# Designing a minibinder for ribosomal protein S25e

The target is 30S ribosomal protein S25e from Thermoprotei.

Target sequence: MSRRREKGESVELPPDVPRELFEKLRRDVGKGALRALTPYSLAQEYGIKISTAKKLLREAARHGLLELYSGGRRTPIYLARKK

Starting binder: GRRRRREAEEEEDDEEETAEDILDDMEDMRPTFRDLRRIARRLRRKAEEARRRGDEEEEEEAEELYEAILELIRNMRRFYFKLRRRLRRLLRNS

Modelled complex:
Amino acid sequence: MSRRREKGESVELPPDVPRELFEKLRRDVGKGALRALTPYSLAQEYGIKISTAKKLLREAARHGLLELYSGGRRTPIYLARKK
Amino acid sequence: GRRRRREAEEEEDDEEETAEDILDDMEDMRPTFRDLRRIARRLRRKAEEARRRGDEEEEEEAEELYEAILELIRNMRRFYFKLRRRLRRLLRNS
Repeated sequence: MSRRREKGESVELPPDVPRELFEKLRRDVGKGALRALTPYSLAQEYGIKISTAKKLLREAARHGLLELYSGGRRTPIYLARKK
Repeated sequence: GRRRRREAEEEEDDEEETAEDILDDMEDMRPTFRDLRRIARRLRRKAEEARRRGDEEEEEEAEELYEAILELIRNMRRFYFKLRRRLRRLLRNS
């Protein structure tokens, strides 16, 4: 009954979030390569615009890959979730 | 074929950066540095408290996160100075 929600959520990304970058982020977080991130550090790491990095991190948090730890919406700091 | 020249040019134009864009990014980074330093101090204190209680698992977790925050601060400082250098270059060329 609820198993389809998990798959549907993992396939739906906003049109302004590149799927290939999201999948790269999922892999890097999952293998422990990225444990603490800001939009600025992700933009540097992936060679992307900060605005894109903000969108990626927000979607990663929405999908449970990252957790917004501090800074709120003004200064977001994300940590990899322990699983 | 000779029909695909227009689309490549559009993507190249998207990479142009202005001095104002760089200034905005640098301004946005200031509060993040402050927050990261605050988090690092809190994690250091948490590790110290765990050590006093003999809670080795909590101490190790706090220390690992502390190290991740320090590395993040170092990476962001490097990026900030990279932006500043790029800004100076743009202003001299204008």

Every structure and effect described here comes from a computed model of the complex, not from a measurement.

## Asp25 to Asn, Glu61 to Trp

With asparagine in place of Asp25 in the binder's first helix and tryptophan in place of Glu61 in its second, predicted affinity rises. The pose shifts, and position 25 leaves the target's Ile50 to hydrogen bond with its Tyr40. Glu61 had no steady partner, whereas the broad tryptophan ring lies against the target's Ala80, Arg81 and Lys82. Either change could be responsible, and both carry forward.

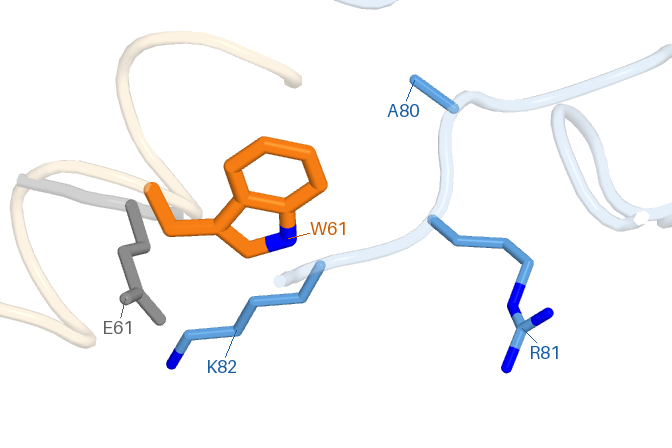
Tryptophan in place of Glu61 near Ala80, Arg81 and Lys82, with the old side chain gray (overlaid on the new pose), the new one orange and target residues blue. These views use one predicted model apiece and draw its polar contacts as dashes; the discussion ignores those that don't recur across predictions.

## Glu9 to Arg, Leu72 to Ser

Arginine in place of Glu9, in a loop, and serine in place of Leu72, in the second helix, improve the modelled interface greatly. Neither residue at position 9 holds a target contact. Leu72 rested on the target's Ala36, Leu37 and Thr38, while the smaller serine hydrogen bonds to its Ser41. That bond may help, though the pairing leaves the credit uncertain. This becomes the best design so far.

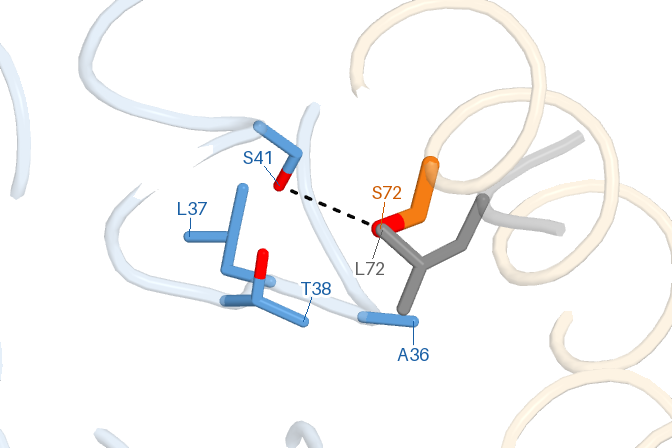
Serine in place of Leu72, with the target's Ala36, Leu37, Thr38 and Ser41.

## Leu65 to Met, Asn75 to Thr

Methionine in place of Leu65 and threonine in place of Asn75, both in the second helix, leave predicted affinity about level. Methionine, also flexible enough to fit and similarly greasy, keeps leucine's contacts with the target's Arg35 and Leu79. Threonine preserves the hydrogen bond to the target's Glu45. Neither change is kept.

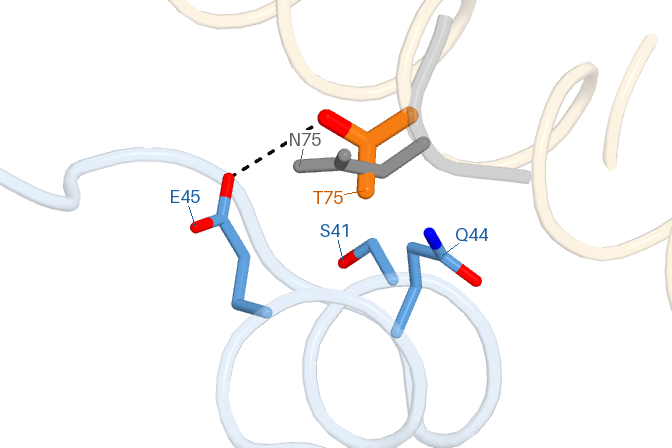
Threonine in place of Asn75, beside the target's Ser41, Gln44 and Glu45.

## Asp28 to Phe, Ile69 to Leu

The calculation strongly disfavors phenylalanine in place of Asp28 (first helix) with leucine in place of Ile69 (second). Asp28 only grazed the target's Tyr40 and Thr75, and Phe28 makes a backbone hydrogen bond with that threonine. Position 69 stays on the target's Ala36. These contacts do not explain the loss.

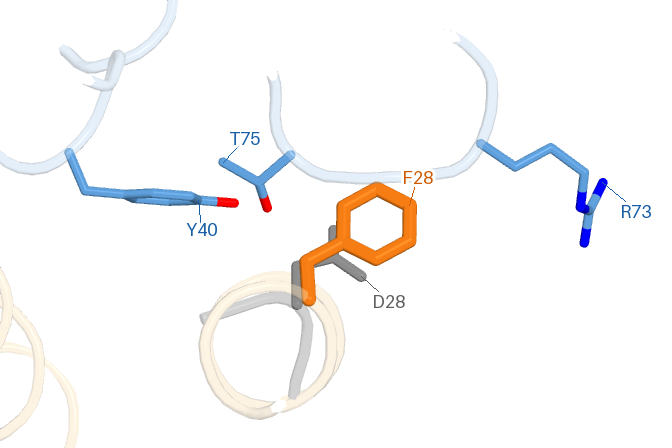
Phenylalanine in place of Asp28, with the target's Tyr40, Arg73 and Thr75.

## Met29 to Ile, Ala68 to Arg

Predicted affinity falls sharply with isoleucine in place of Met29 (first helix) and arginine in place of Ala68 (second). The binder no longer finds a reliable placement. Met29 had leaned on the target's Tyr40 and Ala68 on its Arg35, so a long, positive side chain at 68 could bring both crowding and repulsion.

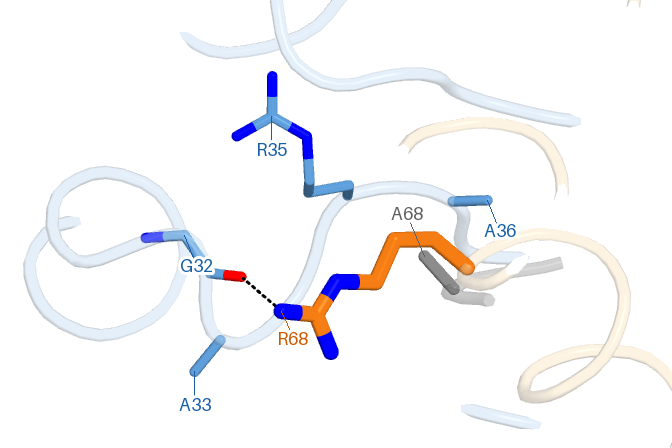
Arginine in place of Ala68, near the target's Gly32, Ala33, Arg35 and Ala36.

## Asp35 to Glu, Ile39 to Thr

Two first-helix changes, glutamate in place of Asp35 and threonine in place of Ile39, make little difference to the calculation. The longer glutamate hydrogen bonds to the target's Ser70, which aspartate scarcely reached. The smaller threonine keeps the target's Tyr69 but loses its Ile77. Gain and loss may cancel, and the pair is set aside.

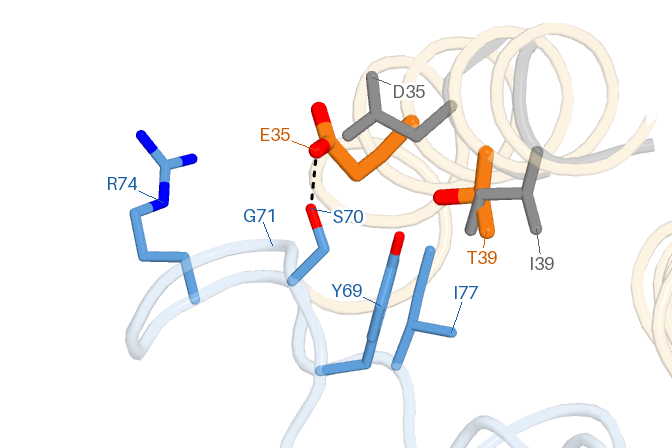
Glutamate and threonine in place of Asp35 and Ile39, with the target's Tyr69, Ser70, Gly71, Arg74 and Ile77.

## Leu36 to Tyr, Glu64 to Thr

The modelled interface deteriorates badly with tyrosine in place of Leu36 (first helix) and threonine in place of Glu64 (second). Tyrosine retains leucine's contacts with the target's Thr38 and Ile77 and adds its Thr75. Uncharged threonine still touches the target's Arg35 but gives up the salt bridge, a plausible source of the loss.

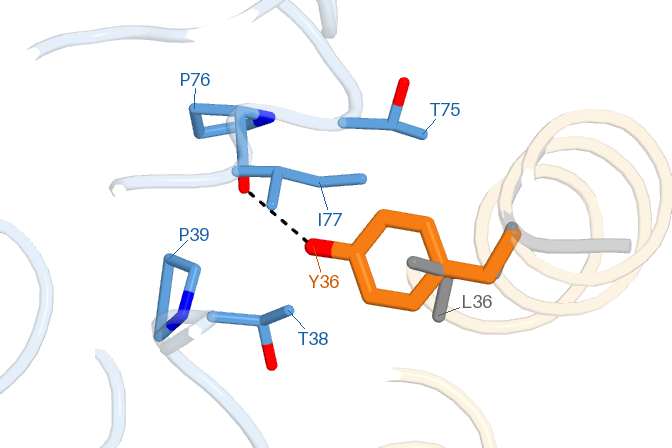
Tyrosine in place of Leu36, the old binder overlaid on the new pose, with the target's Thr38, Pro39, Thr75, Pro76 and Ile77.

## Met29 to Leu, Leu65 to Trp

Leucine in place of Met29 and tryptophan in place of Leu65 are heavily disfavored by the calculation, which yields no trustworthy pose. Tryptophan may be too large for leucine's seat on the target's Arg35 and Leu79. Equally, a branched side chain may fit the target's Tyr40 less well than methionine.

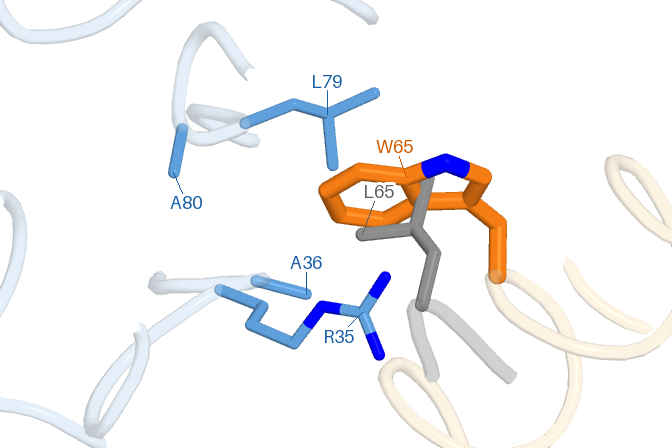
Tryptophan in place of Leu65, by the target's Arg35, Ala36, Leu79 and Ala80.

## Asn75 to Tyr, Met76 to Ile

With tyrosine in place of Asn75 and isoleucine in place of Met76, neighbors in the second helix, predicted affinity drops steeply. The docking becomes uncertain. Asn75 had hydrogen bonded to the target's Glu45, and Met76 covered its Thr38, Tyr40 and Ser41. A bulky ring next to a stiffer, branched side chain may not fit this surface.

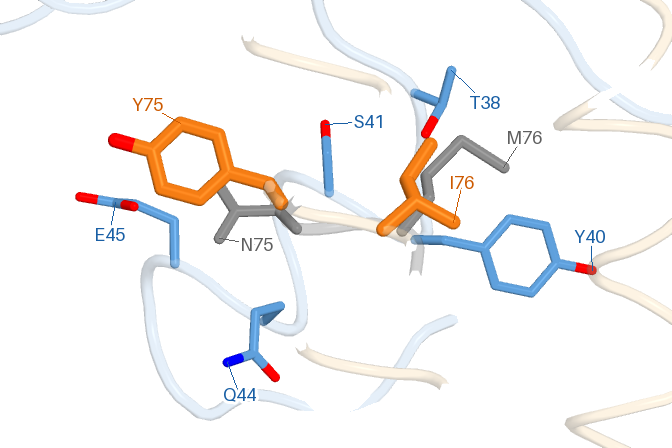
Tyrosine and isoleucine in place of Asn75 and Met76, with the target's Thr38, Tyr40, Ser41, Gln44 and Glu45.

## Glu58 to Ser, Met76 to Ser

The modelled interface holds steady with serine in place of both Glu58 and Met76, in the second helix. The salt bridge to the target's Lys82 becomes a hydrogen bond, and methionine's packing gives way to a hydrogen bond with the target's Thr38. Small polar groups seem adequate here, but neither is adopted.

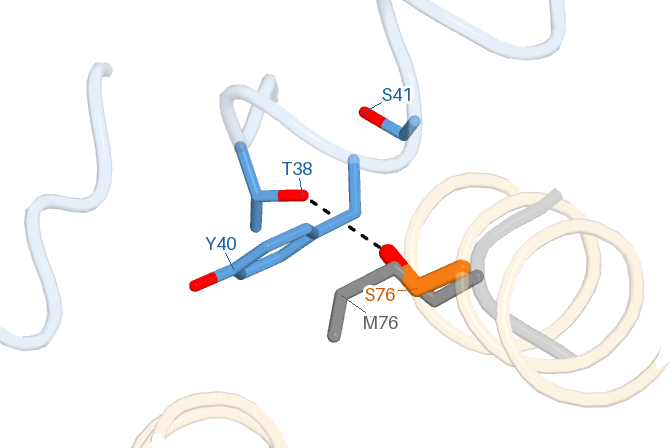
Serine in place of Met76, beside the target's Thr38, Tyr40 and Ser41.

## Asn25 to Phe, Phe79 to Tyr

Phenylalanine in place of Asn25 and tyrosine in place of Phe79, in the second helix, hardly move predicted affinity. Phe25 still touches the target's Tyr40, so the lost hydrogen bond appears dispensable. Tyr79 keeps the ring's contacts with the target's Tyr40, Ala43 and Gln44 and adds its Ile50. The best design so far stands.

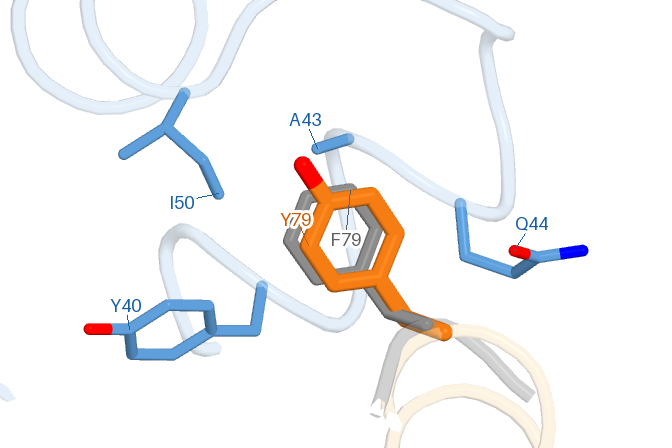
Tyrosine in place of Phe79, among the target's Tyr40, Ala43, Gln44 and Ile50.

## Glu58 to Pro, Ala68 to Pro

Proline in place of both Glu58 and Ala68 is disfavored by the calculation. Position 58 loses its salt bridge to the target's Lys82, while position 68 stays on the target's Arg35. Proline lacks the amide hydrogen that a helix uses for backbone bonding, so the second helix may also be strained.

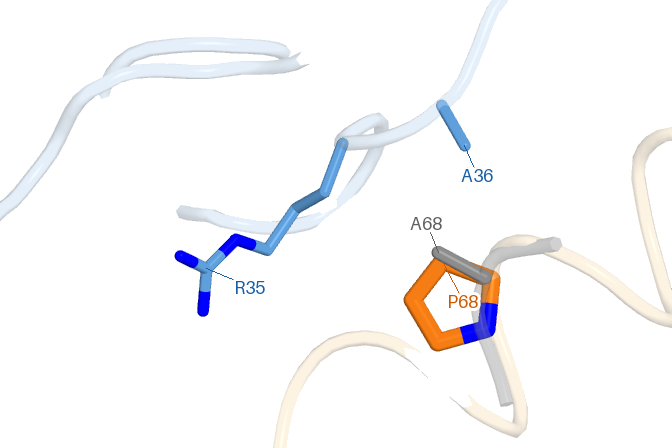
Proline in place of Ala68, next to the target's Arg35 and Ala36.

## Pro31 to Asp, Ala68 to Tyr

Aspartate in place of Pro31 (first helix) and tyrosine in place of Ala68 lower predicted affinity substantially. Asp31 adds a salt bridge to the target's Arg74, which proline simply touched, and Tyr68 hydrogen bonds to the backbone of the target's Gly32. However, the binder's Glu64 and Leu65 stop packing against the target's Arg35, suggesting that the ring displaces its neighbors.

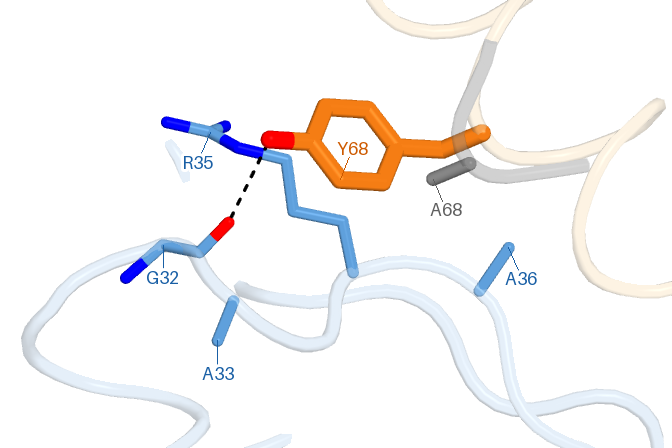
Tyrosine in place of Ala68, with the target's Gly32, Ala33, Arg35 and Ala36.

## Glu15 to Gln, Leu65 to Ala

Glutamine in place of Glu15, in a loop, with alanine in place of Leu65 makes the modelled interface much worse. Position 15 has no lasting contact before or after. Alanine is too short to reach the target's Arg35 and Leu79, so lost packing is the likelier cause.

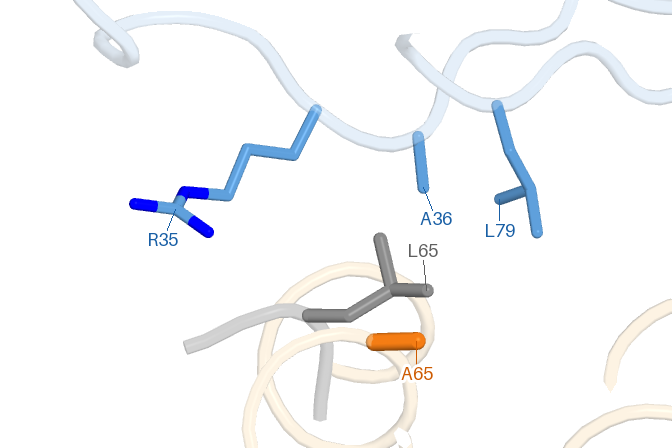
Alanine in place of Leu65, facing the target's Arg35, Ala36 and Leu79.

## Asp28 to Glu, Glu64 to Phe

Predicted affinity falls with glutamate in place of Asp28 and phenylalanine in place of Glu64. Glu28 turns glancing contacts into hydrogen bonds with the target's Tyr40 and Thr75. Phe64 packs against the target's Arg35 and makes a backbone hydrogen bond with it, but cannot pair with its charge. The missing salt bridge may outweigh these additions.

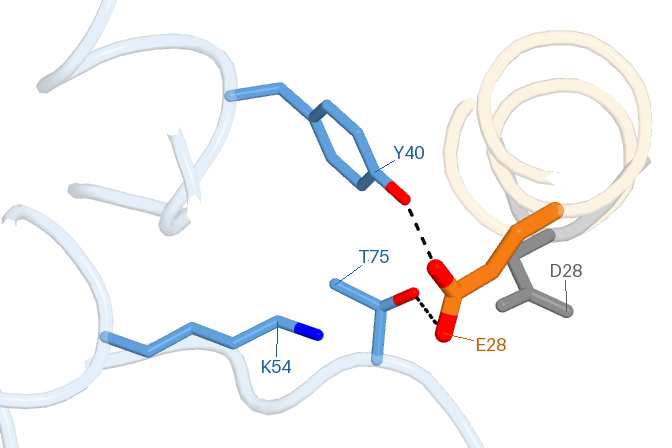
Glutamate in place of Asp28, near the target's Tyr40, Lys54 and Thr75.

## Asn75 to Thr, Phe79 to Ile

The calculation strongly disfavors threonine in place of Asn75 with isoleucine in place of Phe79, and produces no dependable pose. Both original residues touched the target's Gln44, and Phe79 also met its Tyr40 and Ala43. Thr75 was tolerated earlier, which points to the isoleucine or to the combination.

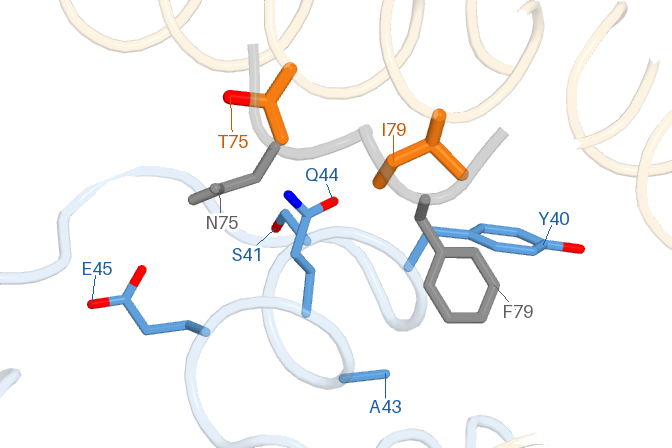
Threonine and isoleucine in place of Asn75 and Phe79, with the target's Tyr40, Ser41, Ala43, Gln44 and Glu45.

## Ser72 to Leu, Phe79 to Ile

Leucine in place of Ser72 and isoleucine in place of Phe79 leave the modelled interface about as good, and are not kept. Leucine trades the bond to the target's Ser41 for packing on its Ala36, Leu37 and Thr38. Ile79 loses the target's Ala43 but holds its Tyr40 and Gln44. Isoleucine's effect thus seems to depend on its neighbors, and serine alone may not explain the earlier gain.

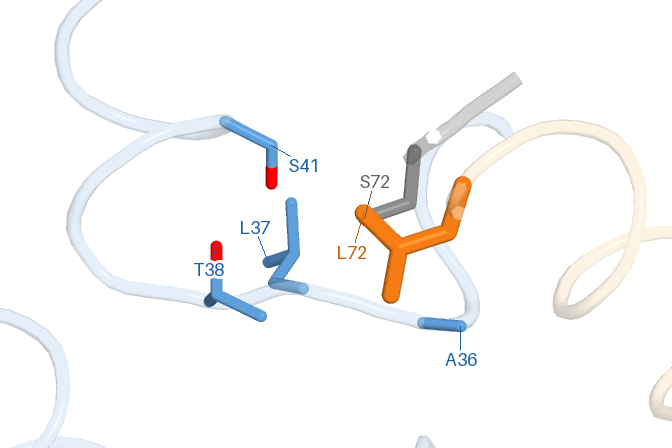
Leucine in place of Ser72, with the target's Ala36, Leu37, Thr38 and Ser41.

## Glu15 to Leu, Phe79 to Tyr

Predicted affinity is essentially unchanged by leucine in place of Glu15 and tyrosine in place of Phe79. The loop residue still has no steady partner, and tyrosine matches phenylalanine's contacts with the target's Tyr40, Ala43 and Gln44. The extra hydroxyl seems to add little, and neither change carries forward.

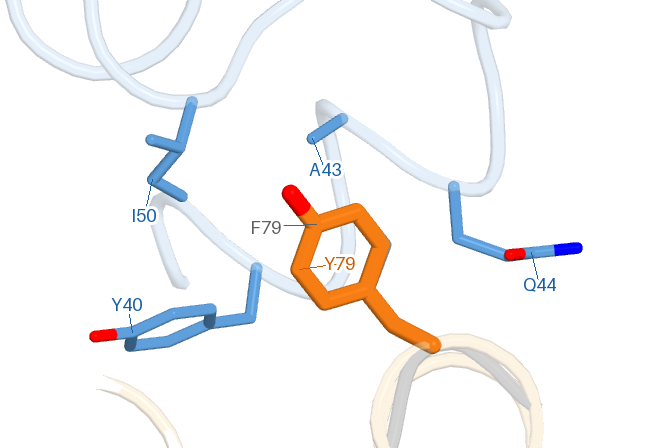
Tyrosine in place of Phe79, shown with the target's Tyr40, Ala43, Gln44 and Ile50.

## Asp28 to Gln, Ala68 to Trp

With glutamine in place of Asp28 and tryptophan in place of Ala68, the modelled interface deteriorates severely. No convincing pose remains. Asp28 only brushed the target, while alanine sat against the target's Arg35, where tryptophan probably lacks room. Still, every design altering either position has fared worse, so the blame could be shared.

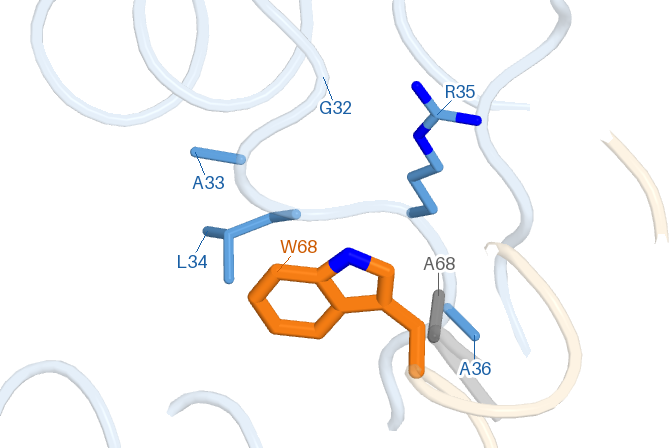
Tryptophan in place of Ala68, by the target's Gly32, Ala33, Leu34, Arg35 and Ala36.

## What S25e wants from a binder

The best design overall is the second, carrying Arg9, Asn25, Trp61 and Ser72. Its interface is confidently modelled, and its predicted affinity is far above that of the starting binder.

Final binder: GRRRRREAREEEDDEEETAEDILDNMEDMRPTFRDLRRIARRLRRKAEEARRRGDEEEEEWAEELYEAILESIRNMRRFYFKLRRRLRRLLRNS

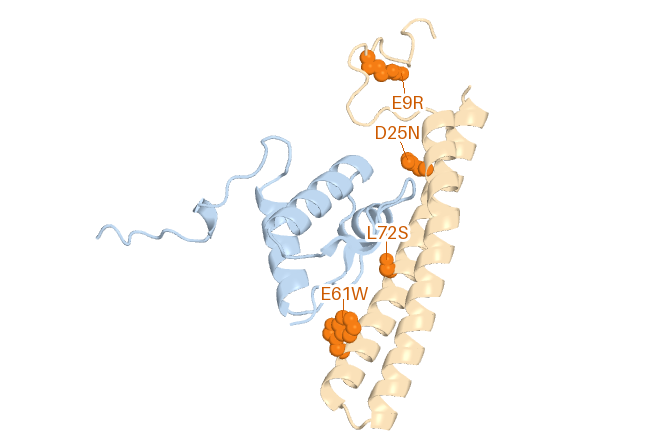
The final complex, with the target pale blue, the binder pale orange and side chains that differ from the start as orange spheres.

Because changes came in pairs, preferences at single positions are inferences. Around the target's Arg35 and Leu79, the predictions favor an acid at binder position 64, a medium hydrophobic side chain at 65 and alanine at 68. Nearby, the binder's Glu58 and Trp61 engage the target's Lys82.

Along the target's helix bearing Tyr40, Gln44 and Glu45, they favor methionine at binder position 29, a compact polar residue at 75 and, most dependably, an aromatic ring at 79. The binder's Leu36 and Ile39 cover the target's Ile77. Binder positions 25, 72 and 76 accept either polar or hydrophobic side chains in some combinations.

The calculation disfavors designs that enlarge positions 28 or 68, remove the charge at 64, make 65 very small or very large, put prolines in the second helix, or combine threonine at 75 with isoleucine at 79. New hydrogen bonds do not guarantee a predicted gain, especially when contacts with the target's Arg35 are lost along the way.